The target is a hydrolase of the HAD superfamily (subfamily IA, variant 1). Its site combined a largely hydrophobic patch of helix and loop with arginines on one side and a strand edge on the other.

Target sequence: MKTYTNIVFDLDGTLTDPVVGITNSFIYAMEKYGIPVPERSELLKLIGPPPLESFQEIYGLSREEATAAVRYYREFYREKGIFECSVFPGIEDLLKSLNEEGRTLMVATAKVEQFAEIVLEHFGIAKYFTCIAGSDMANTITHKSEIIKATLKRCAITDPEHTVMVGDRMHDILGAKDAGIDSIGILYGYGTREELENAGADLIAESVQDLKRILSPQV

Starting minibinder, 88 residues: QKKKKSFFENFDLELLKEYDKMSLEELEKELLKVIIENSNAFIMVEAVIKLKKEGKGVDSLNREELKEFLKKVILDVNPEEINEKAKQ

All structures and binding outcomes here were computed predictions, and none was measured in an experiment.

## Round 1: Three acidic positions

The combination p.Asp76Glu/p.Glu81Asp/p.Glu84Lys ranked lower than the start and was dropped. Binder positions 76 and 84 lost their salt bridges to target Arg78 and Arg63, respectively. Target Arg71 lost a glancing contact from position 81 and faced the like charge of the new lysine. Poorer charge matching was a plausible cause, although the pose also shifted and no edit was isolated.

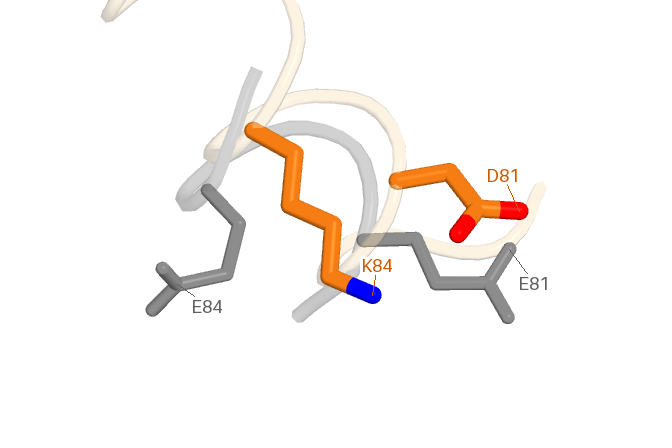
The edits p.Glu84Lys/p.Glu81Asp are overlaid in the new pose, old side chains gray and new ones orange, with no target residue (blue in other close-ups) near enough to draw. Dashes in these pictures mark polar contacts in a single prediction; the text counts only contacts that most of the models share.

## Round 2: Position 82

The edit p.Ile82Val was predicted to be helpful and was kept. In the binder's fifth helix, isoleucine had rested against target Ala138, whereas valine met both Met137 and Ala138. The smaller branched side chain may have fitted this loop more closely, even though binder Ile43 lost contact with target Gln114.

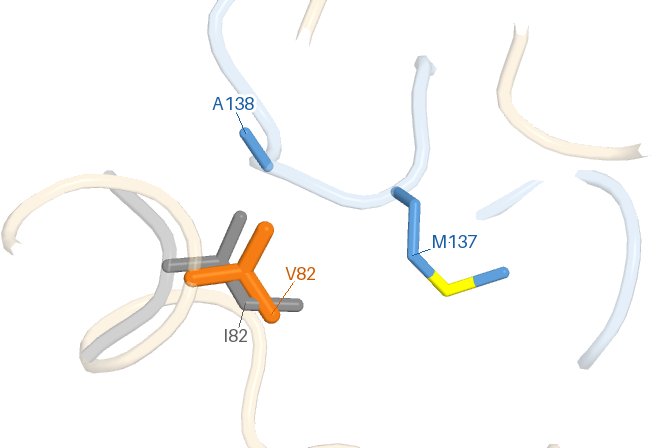
The edit p.Ile82Val is shown beside target Met137 and Ala138.

## Round 3: Position 74

With p.Ile74Val, the design ranked higher and became the best design so far. Both side chains, in the binder's fourth helix, lay against target Gln114, Phe115 and Ile118. Binder Ile43 also regained its contact with Gln114, suggesting that removing one carbon let neighboring parts of the interface settle.

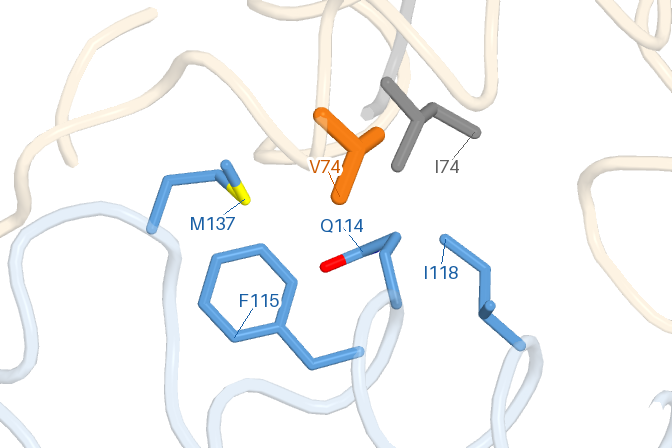
The edit p.Ile74Val is shown among target Gln114, Phe115, Ile118 and Met137.

## Round 4: The amino terminus

The edit p.Gln1Met was predicted to be harmless, ranking about level, and was not kept. Glutamine had grazed several target residues, while methionine leaned on target Thr130 and Cys155. Such packing may have been worth little at a presumably mobile chain end.

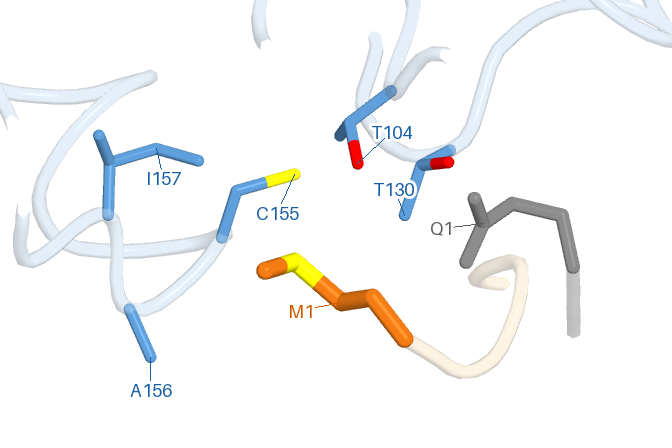
An overlay shows p.Gln1Met near target Thr104, Thr130 and Cys155.

## Round 5: Position 75

The design carrying p.Leu75Phe ranked far lower and was discarded. Binder Leu75, in the fourth helix, had nestled against target Ile82 and Ile118. A rigid aromatic ring may have been too large there, but the variant could not be placed reliably enough to tell.

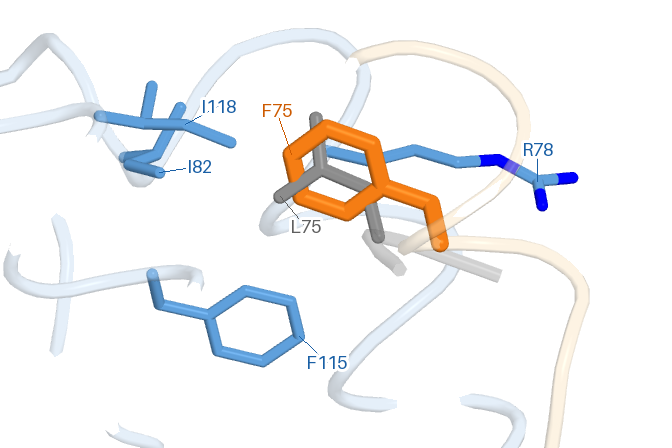
The edit p.Leu75Phe is shown with target Arg78, Ile82, Phe115 and Ile118.

## Round 6: Position 8

The edit p.Phe8Asn was predicted to be very harmful and was rejected. From the binder's opening loop, Phe8 had covered target Gln114, Glu117 and Ile118. A small polar amide probably could not replace that broad nonpolar face, though the uncertain pose left its contacts unknown.

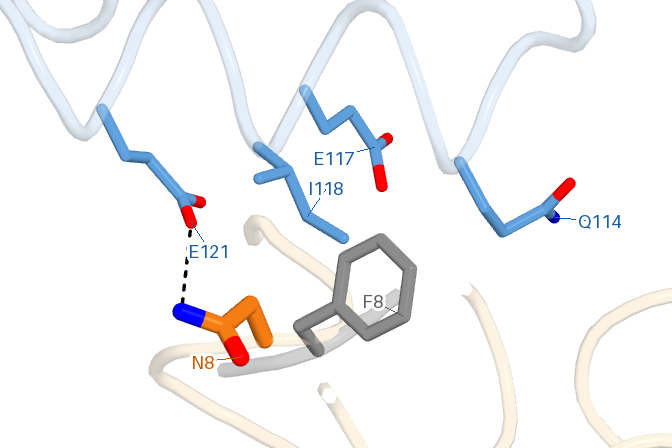
The edit p.Phe8Asn is shown with target Gln114, Glu117, Ile118 and Glu121.

## Round 7: Position 39

The ranking hardly moved with p.Ser39Gly, and serine stayed. In the binder's third helix, it had touched target Met137 and hydrogen-bonded to its backbone, whereas glycine only brushed Gln114 and Met137. Binder Asn83 also lost its hydrogen bond to target Ala138, while binder Pro79 gained contact there. Neither bond appeared indispensable.

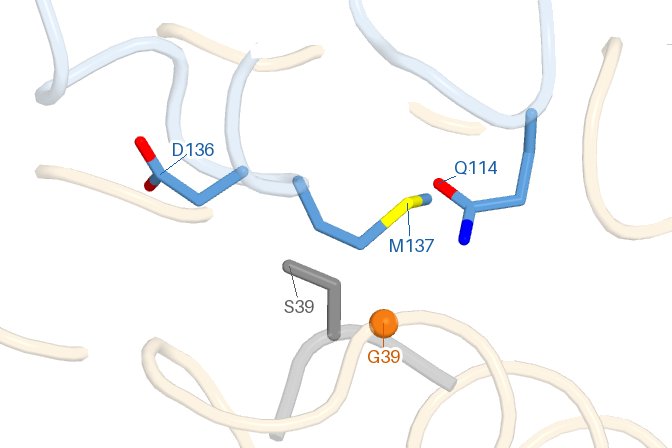
The edit p.Ser39Gly is shown near target Gln114, Asp136 and Met137.

## Round 8: Positions 1, 8 and 76

The set p.Gln1Ser/p.Phe8Val/p.Asp76Glu ranked far below the best design so far and was dropped. No trustworthy pose emerged. Losing the binder's Phe8 ring was a likely contributor, given round 6, but the aspartate paired with target Arg78 and the lightly engaged terminus changed too.

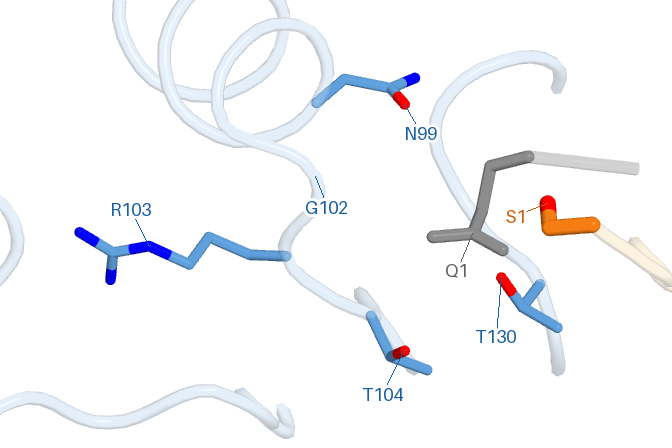
The edit p.Gln1Ser is shown with target Asn99, Arg103, Thr104 and Thr130.

## Round 9: Position 83

The edit p.Asn83Leu was predicted to be strongly harmful and was not retained. Asn83, in the binder's fifth helix, had lain against target Ala138 and hydrogen-bonded to its backbone. Leucine, whose side chain cannot make that bond, scarcely reached it. Binder Asp76 and Val77 also lost their contacts with target Arg78 and Met137, respectively, suggesting a wider disturbance.

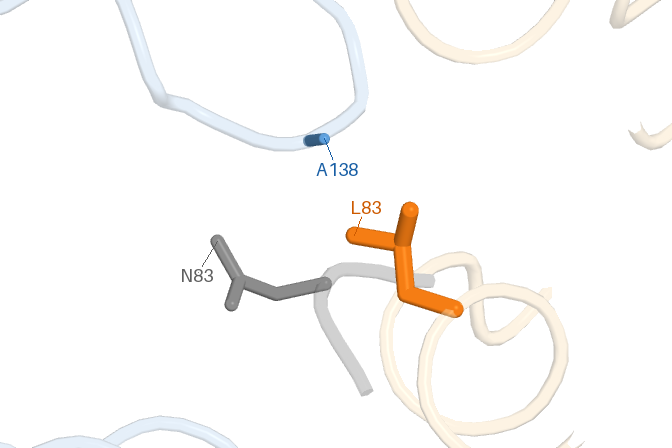
An overlay shows p.Asn83Leu beside target Ala138.

## Round 10: Position 43

A far lower rank followed p.Ile43Ser, so isoleucine remained. From the binder's third helix it had spanned target Gln114 and Met137, while serine made no lasting contact. Nearby binder Ser39 also let go of Met137. Nonpolar bulk here probably helped to seat the helix.

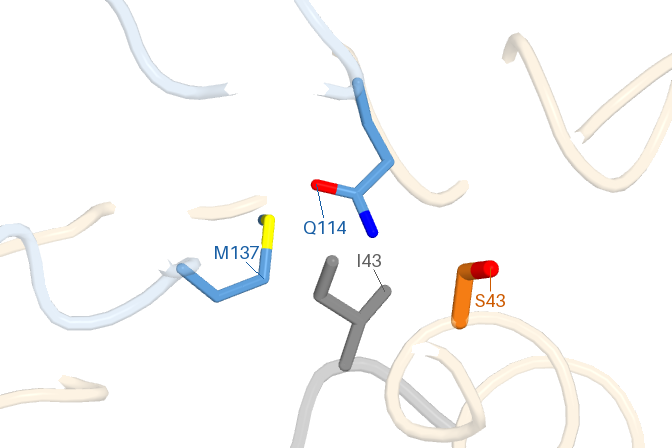
The edit p.Ile43Ser is shown with target Gln114 and Met137.

## Round 11: Positions 1, 5 and 77

Together, p.Gln1Met/p.Lys5Tyr/p.Val77Met were predicted to be helpful, and all three loop edits were carried forward. Binder Lys5 had lacked a steady partner. Tyr5 lay against target Cys131 and Arg154, hydrogen-bonded to the latter's backbone, and took over binder Lys4's backbone pairing with target Thr130. Binder Met77 touched target Met137, as valine had, and Met1 made no stable contact. Tyrosine offered the most visible explanation, but it was not tested alone.

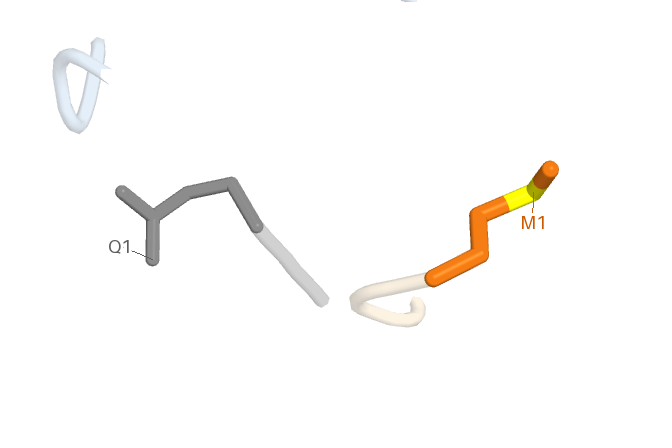
An overlay shows p.Gln1Met, with no target residue close enough to draw.

## Round 12: Positions 43, 80 and 86

The combination p.Ile43Leu/p.Glu80Trp/p.Ala86Val ranked much lower and was set aside. Binder Leu43 kept contact with target Gln114 but missed Met137. Binder Glu80 had touched target Val70 and formed a salt bridge with Arg74, whereas tryptophan met target Pro50 instead. Position 86 lost a faint contact with target Ala138. Either the lost packing or the lost charge pair could have mattered.

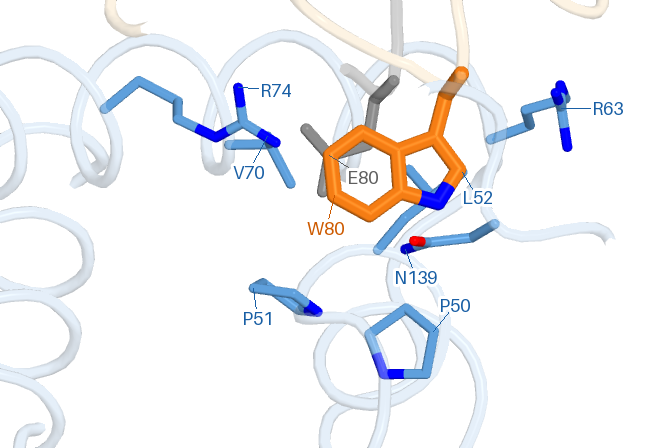
The edit p.Glu80Trp is shown with target residues including Pro50, Val70 and Arg74.

## Round 13: Position 83 in a new background

Applied to the updated design, p.Asn83Leu again ranked far lower and was dropped. This time leucine did rest on target Ala138, but the backbone hydrogen bond was absent and binder Val82 lost target Met137. Since round 7 had tolerated losing that bond with asparagine still present, the penalty may also have reflected leucine's shape or its nonpolar surface beside a polar backbone.

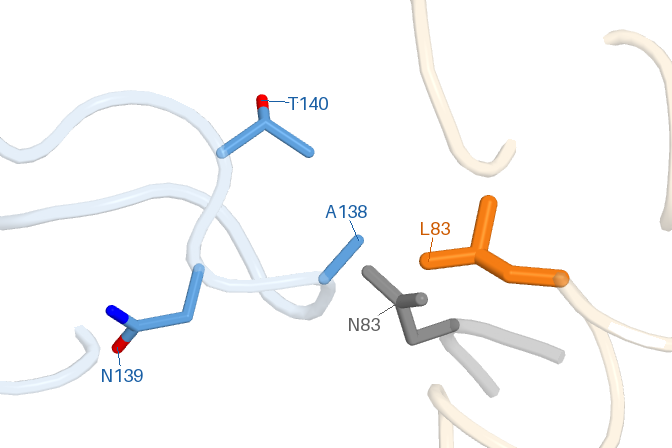
The edit p.Asn83Leu is shown with target Ala138, Asn139 and Thr140.

## Round 14: Positions 36, 74 and 81

The set p.Ile36Gly/p.Val74Ile/p.Glu81Ile was predicted to be very harmful and was rejected. Glycine removed light contacts with the target loop around Ala138 and may have loosened the binder's second helix. Binder Ile74 kept valine's partners but reversed a helpful edit, and Ile81 gave up a salt bridge to target Arg71. Their effects could not be separated.

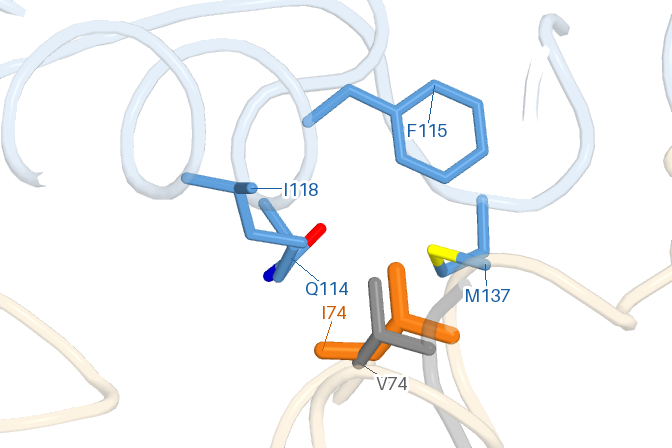
The edit p.Val74Ile is shown among target Gln114, Phe115, Ile118 and Met137.

## Round 15: Positions 8, 36 and 84

With p.Phe8Lys/p.Ile36Leu/p.Glu84Tyr, the design ranked far lower and was discarded. None of the new residues held a steady target contact. Of those replaced, only binder Phe8 had been firmly engaged, making its loss the likeliest cause, though an unproven one. Binder Tyr5 also moved from target Thr130, Cys131 and Arg154 to Glu117 and Glu121.

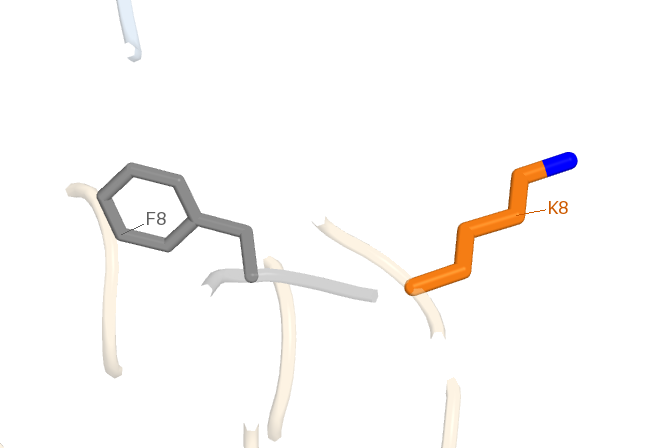
An overlay shows p.Phe8Lys, with no target residue within drawing range.

## Round 16: Position 79

The edit p.Pro79Leu was predicted to be severely harmful, and proline stayed. At the start of the binder's fifth helix, it had fitted against target Arg74, Val112 and Phe115. Leucine exchanged Val112 for Met137, and binder Glu81 lost its salt bridge to target Arg71. Proline's compact ring may have both suited this surface and fixed the helix's starting geometry.

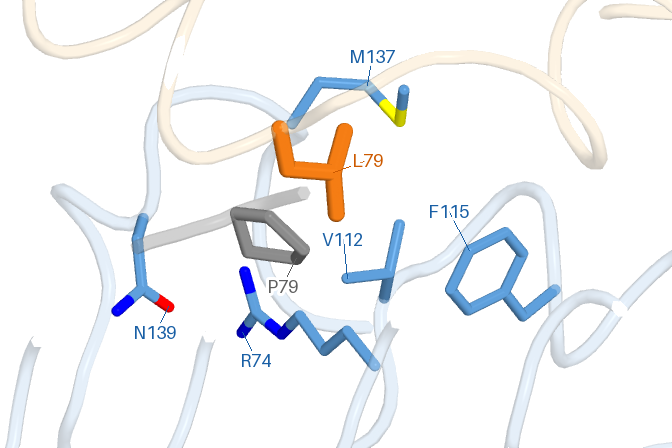
The edit p.Pro79Leu is shown with target Arg74, Val112, Phe115 and Met137.

## What the predictions favored

The best design overall came from round 11. It carried p.Gln1Met/p.Lys5Tyr/p.Ile74Val/p.Val77Met/p.Ile82Val, ranked far higher than the start and had a confidently predicted interface.

Final sequence: MKKKYSFFENFDLELLKEYDKMSLEELEKELLKVIIENSNAFIMVEAVIKLKKEGKGVDSLNREELKEFLKKVVLDMNPEEVNEKAKQ

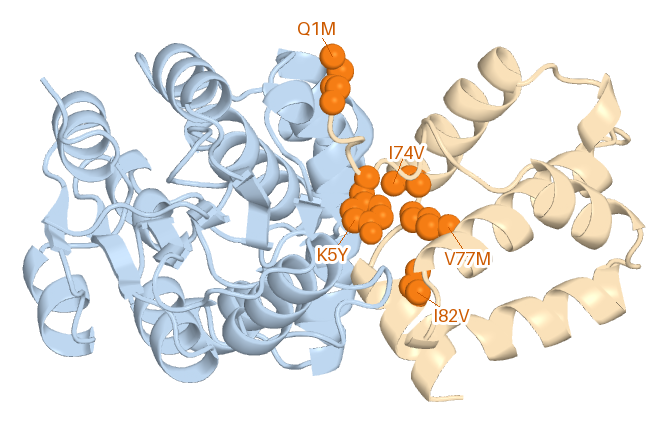
The final complex shows the target in pale blue and the binder in pale orange, with side chains changed from the start as orange spheres.

The predictions favored closely sized nonpolar side chains over target Gln114, Phe115, Ile118 and the Met137 loop. On the binder, that meant phenylalanine at 8, isoleucine at 43, leucine at 75, proline at 79, and valine rather than isoleucine at 74 and 82. Asparagine was preferred to leucine at 83, beside the target backbone. Support for tyrosine at 5, and for acidic residues facing the target's arginines, as at 80 and 81, came only from combined edits. Binder positions 1 and 39 tolerated the single edits tried.

The changes to avoid, by these predictions, were removing the ring at binder position 8 or 79, adding one at 75, making 43 small and polar, placing leucine at 83 and, less certainly, giving up negative charge opposite the arginines.